# Minibinder variants against a Bacillota acyl-CoA hydrolase

Target, an acyl-CoA hydrolase from Bacillota (possibly one domain of it): MMKDTITFRYRMSDRDVFYGGGVVNGARSITLMEDAAKRLMAKTFGNTGRCVEVKKVRLYTPCFAGDYMEYIAGIRKQEGNKVLIEVRSFKIIEVPTDPPYPSSIDVLENPPLSTVVQFWYEY

Starting minibinder: EVFEFNFGMTPENADEKLKETIALLKKAQKTKDKKERAELMIEVNIKLGLAKILLPGNKDVEKAFKDLGDHVKKVR

All structures and binding outcomes here were predicted by a model, and experiments might show otherwise.

## Valine in place of Met41

The binder's Met41, in helix 2, only grazed target Phe18. Valine left the predicted hold on the target about as it was, and was not kept. It rested against target Phe18 and Tyr19, but that extra contact apparently added little.

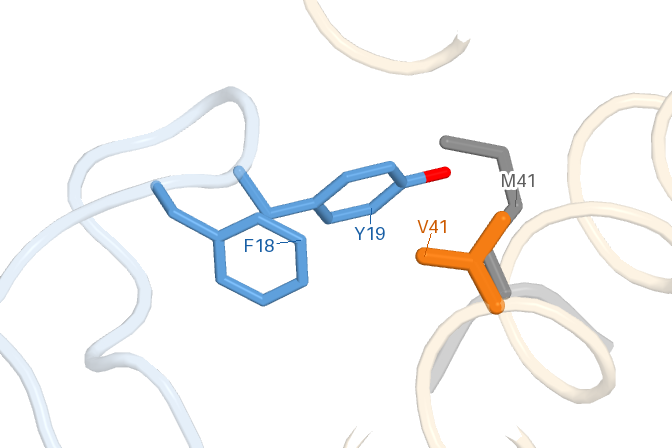
Valine (orange) in place of Met41 (gray), with target Phe18 and Tyr19 (blue). These views use one predicted model apiece and draw its polar contacts as dashes; the discussion ignores those that don't recur across predictions.

## Valine in place of Phe7

Phe7, in a binder loop, lay against target Val54. The bottom line on valine was improved predicted binding, and this mutant became the best design so far. Valine touched the same residue, so contacts did not explain the gain; a smaller side chain may have suited the loop better.

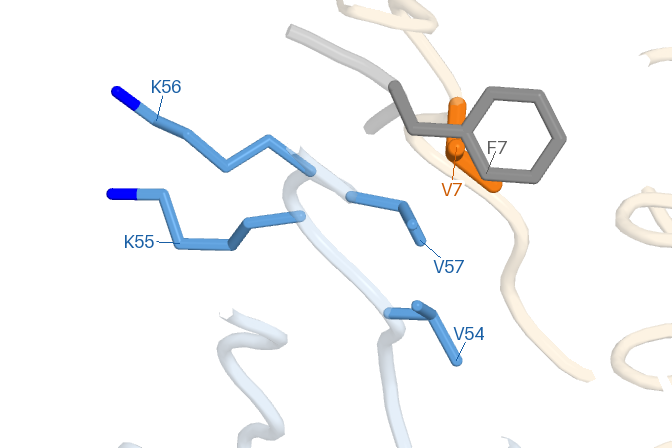
Valine in place of Phe7, with target Val54 through Val57.

## Leucine in place of Asn45

Asn45, in binder helix 2, touched target Phe18 and Ala27 and hydrogen-bonded to target Asn25 and the backbone of Gly26 and Ala27. Per the model, leucine probably left recognition intact; it was not adopted. Leucine met Phe18 and made a backbone hydrogen bond with Ala27, and nonpolar packing may have offset the lost side-chain bonds.

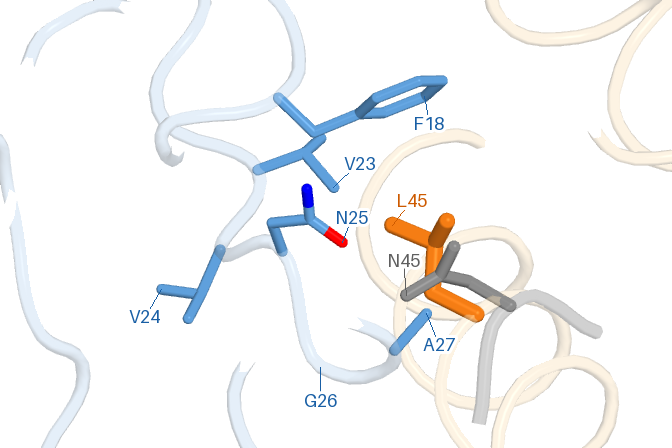
Leucine in place of Asn45, with target Phe18, Asn25, Gly26 and Ala27.

## Isoleucine in place of Phe5

On the binder's strand, Phe5 paired backbones with target Val57 and leaned on Val57 and Leu59. The computed outcome of isoleucine was better engagement, and the edit was carried forward. The backbone bond survived without the side-chain packing, while binder Val2 gained target Arg58 and binder Ile53 lost target Cys51. Beta-branched residues favor strands, which may have steadied the pairing.

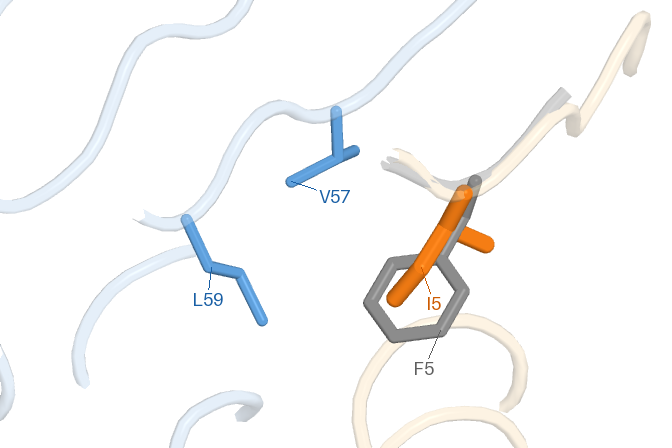
Isoleucine in place of Phe5, with target Val57 and Leu59.

## Phenylalanine in place of Leu54

In the best design so far, Leu54 of helix 2 touched only target Cys51. Phenylalanine made the predicted hold far tighter and was kept. Its ring spanned target Cys51, Val52, Glu53 and Val54, and binder Ile53 regained Cys51. The broad, flat side chain probably covered this stretch more fully than leucine could.

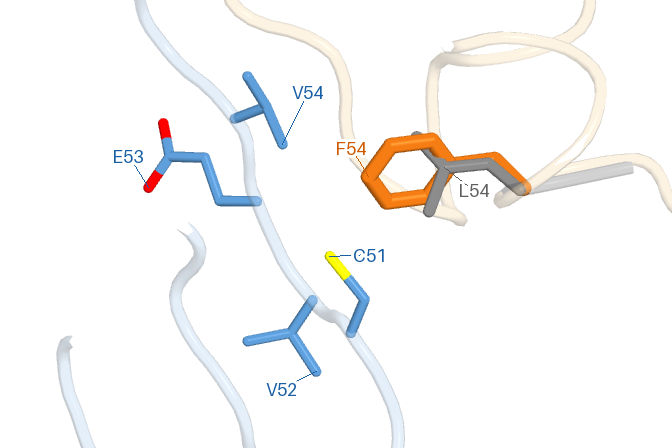
Phenylalanine in place of Leu54, with target Cys51 through Val54.

## Valine in place of Leu50

Leu50, in binder helix 2, sat against target Ile30 and Val54. With valine, predicted binding was essentially unaffected, and the mutant was set aside. Valine reached only Val54, while binder Ile53 picked up target Phe119, perhaps in compensation.

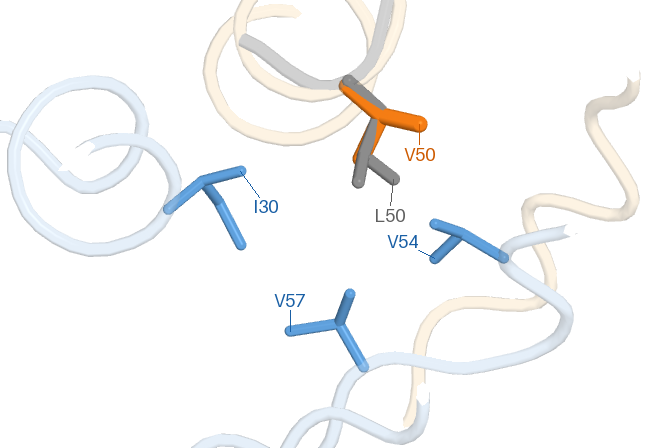
Valine in place of Leu50, with target Ile30, Val54 and Val57.

## Asparagine in place of Glu1, isoleucine in place of Met41, valine in place of Leu50

The binder's terminal Glu1 brushed target Leu59 and Tyr60, its Met41 now touched target Tyr19, and its Leu50 met target Ile30 and Val54. Per the model, the three edits together probably enhanced recognition, and all were carried forward. Asn1 remained peripheral, Ile41 made no lasting contact, and Val50 kept only target Val54. The contacts did not explain the gain, and no single edit could be credited.

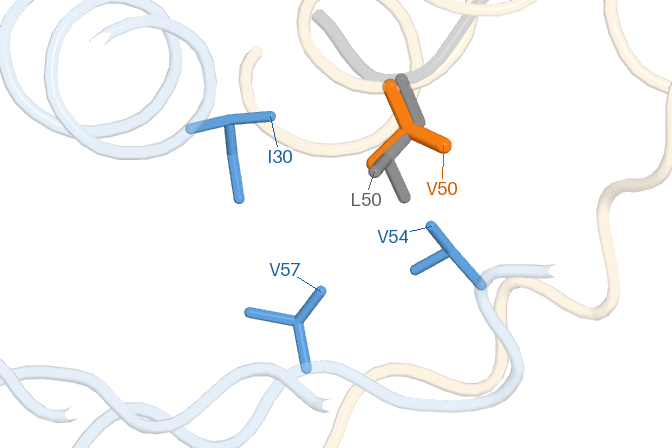
Valine in place of Leu50, one of this mutant's edits, with target Ile30, Val54 and Val57.

## Isoleucine in place of Phe3

Phe3, on the binder's strand, held target Leu59 through a backbone hydrogen bond and side-chain packing. Isoleucine brought no real change in modelled engagement, so phenylalanine stayed. Only the backbone bond remained, suggesting that the ring's packing was dispensable.

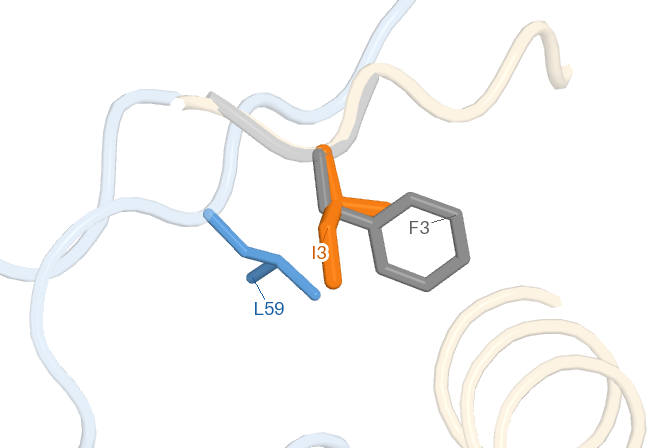
Isoleucine in place of Phe3, with target Leu59.

## Methionine in place of Gly69

Gly69, in binder helix 3, scarcely reached target Tyr19. Methionine left the predicted hold much as it was and was not retained. It lay on target Phe18, but binder Lys73 lost Tyr19, possibly an even trade.

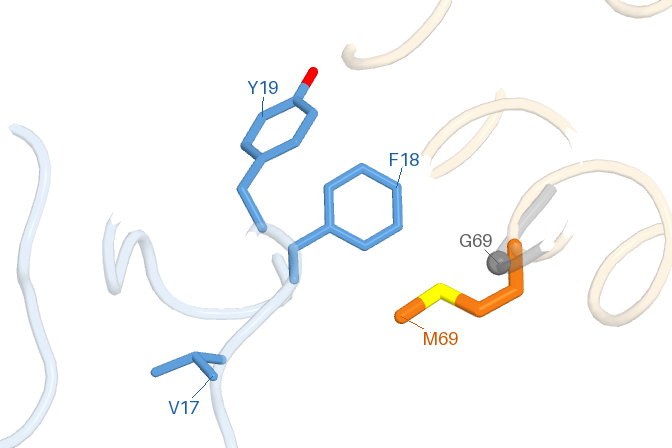
Methionine in place of Gly69, with target Val17, Phe18 and Tyr19.

## Alanine in place of Glu36

Glu36, in binder helix 2, had no stable contact with the target. The bottom line on alanine was essentially unaffected predicted binding, and glutamate stayed. Alanine found no partner either, as expected away from the interface.

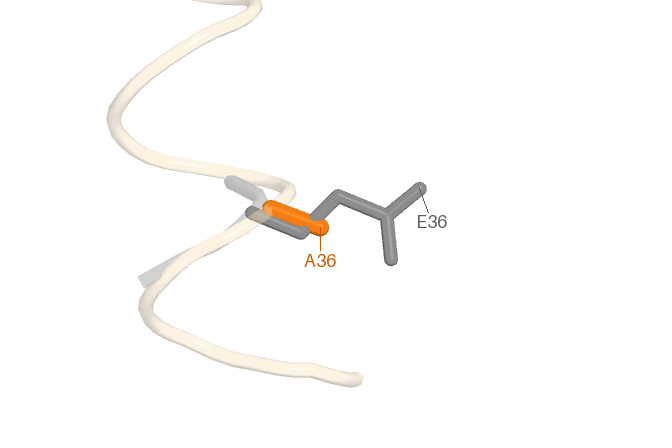
Alanine in place of Glu36, with no target residue close enough to show.

## Methionine in place of Phe3, alanine in place of Pro11, glutamine in place of Arg76

The binder's Phe3 paired with target Leu59, its loop residue Pro11 touched target Val52, and its terminal Arg76 had no consistent partner. Per the model, these edits probably left recognition intact; none was kept. Met3 preserved the backbone bond and packing, Ala11 drew back from Val52, and Gln76 skimmed target Tyr19 and Gly20. The undisturbed strand pairing may have mattered most.

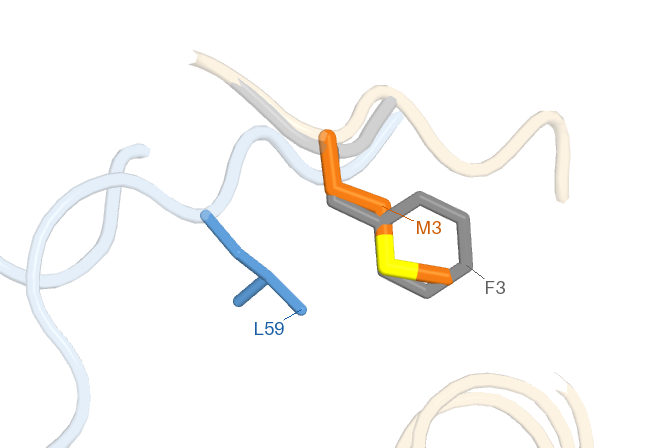
Methionine in place of Phe3, with target Leu59.

## Tryptophan in place of Glu4

Glu4, on the binder's strand, lay against target Lys56 and Arg58 and formed salt bridges with both. The computed outcome of tryptophan was a loss of engagement, and it was rejected. The ring still touched both residues but carried no charge, so the missing salt bridges were the likely cause.

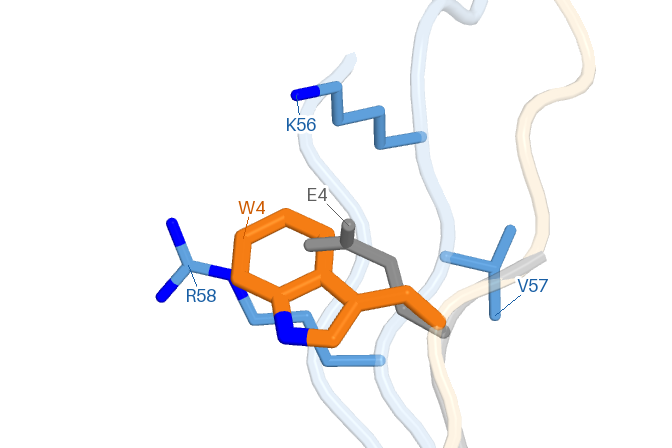
Tryptophan in place of Glu4, with target Lys56, Val57 and Arg58.

## Valine in place of Ile46

Ile46, in binder helix 2, nestled among target Gly26, Ile30, Val57 and Leu59. Valine left the expected hold about the same and was not taken up. It retained only Val57, while binder Arg76 gained a hydrogen bond to the backbone of target Gly20. A shorter nonpolar side chain apparently sufficed.

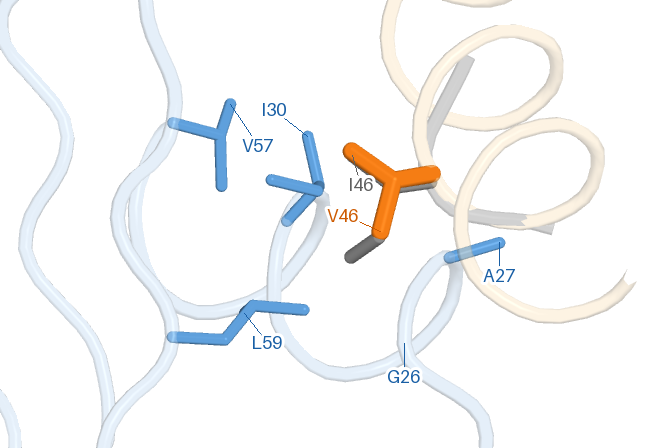
Valine in place of Ile46, with target Gly26, Ile30, Val57 and Leu59.

## Tryptophan in place of Val50

The binder's Val50 touched only target Val54. Tryptophan gave far poorer predicted binding and was discarded. It reached target Ile30, Glu34, Val54, Val117 and Phe119, but binder Ile53 lost target Cys51, and binder Phe54 lost target Val52 and Glu53. The bulky ring probably pushed its helix neighbors off the target, outweighing its own contacts and new ones from binder Asn6 and Val7.

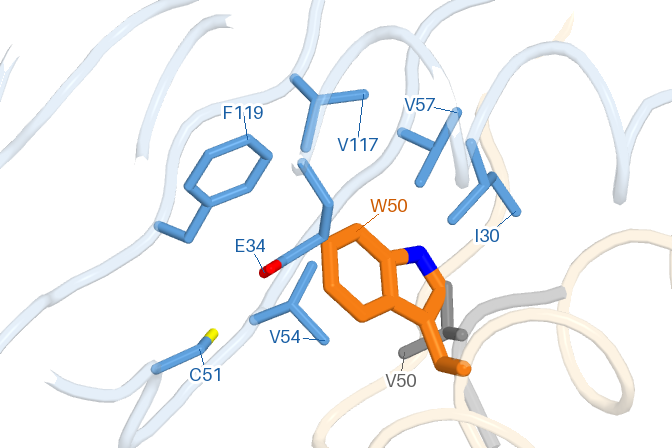
Tryptophan in place of Val50, with target Ile30, Glu34, Val54, Val117 and Phe119.

## Glutamate in place of Lys73

Lys73, in binder helix 3, rested on target Tyr19. Per the model, glutamate probably left recognition intact, and lysine stayed. The contact survived the charge reversal, suggesting that it relied on the side chain's carbon stem.

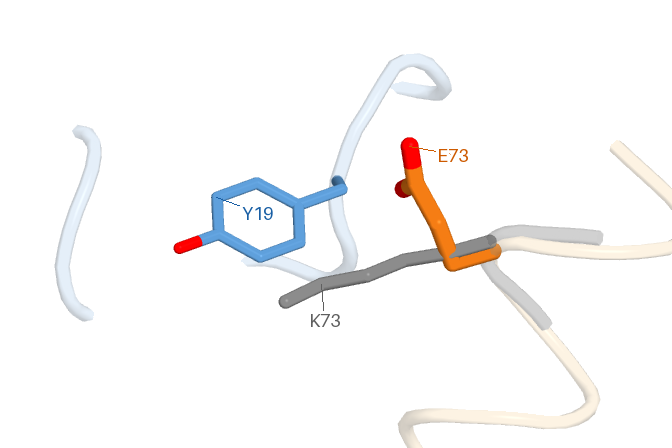
Glutamate in place of Lys73, with target Tyr19.

## Valine in place of Ile5, isoleucine in place of Met9, glycine in place of Asn45

The binder's Ile5 and loop residue Met9 made backbone bonds with target Val57 and Val54, respectively, and its Asn45 touched and hydrogen-bonded to target Ala27. The modelled outcome was a loss of engagement, and the edits were dropped. Val5 and Ile9 kept their bonds, but Gly45 hardly reached Ala27, and binder Lys73 lost target Tyr19. Glycine may have left a gap or loosened the helix, though its effect was not isolated.

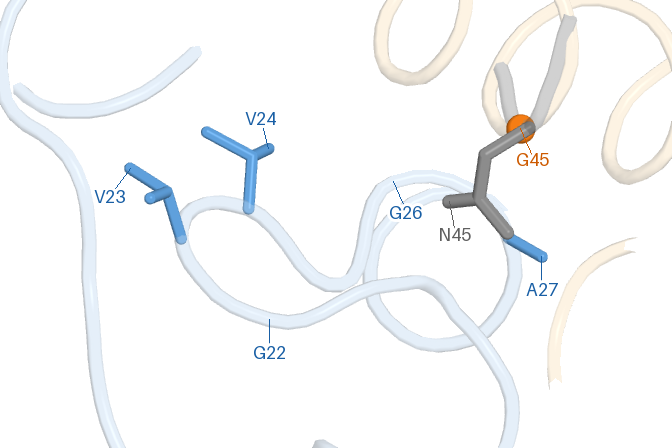
Glycine in place of Asn45, with target Val24, Gly26 and Ala27.

## The best design overall

The best design carried Asn1, Ile5, Val7, Ile41, Val50 and Phe54. It was predicted to bind far better than the start, with a confidently modelled interface.

Its sequence: NVFEINVGMTPENADEKLKETIALLKKAQKTKDKKERAELIIEVNIKLGVAKIFLPGNKDVEKAFKDLGDHVKKVR

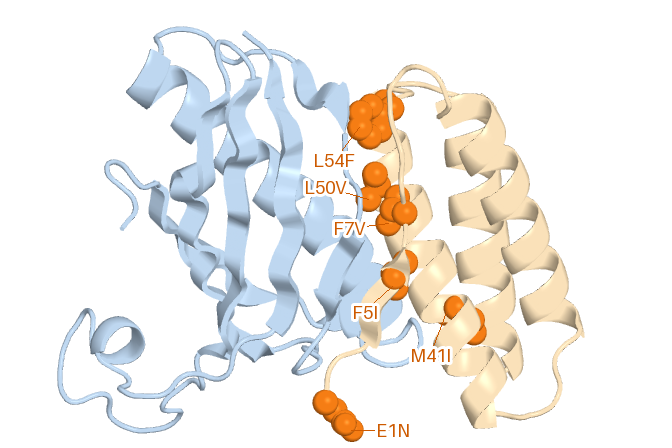
The whole complex, with the target pale blue, the binder pale orange and side chains that differ from the start as orange spheres.

## What this target wants from a binder

The predictions favored a binder strand and loop paired by backbone bonds with target Val54, Lys55, Val57 and Leu59. Along that segment, they preferred compact, beta-branched residues to phenylalanine at binder positions 5 and 7, and glutamate at 4, facing target Lys56 and Arg58. Position 3 accepted several nonpolar residues.

On binder helix 2, they favored phenylalanine at 54, covering target Cys51 through Val54 alongside binder Ile53, with modest aliphatic side chains at 46 and 50. Position 45 accepted asparagine or leucine, while glycine there remained suspect.

The predictions argued against losing the salt bridges at binder position 4 and, most strongly, against a bulky ring at 50, even one that touched more of the target.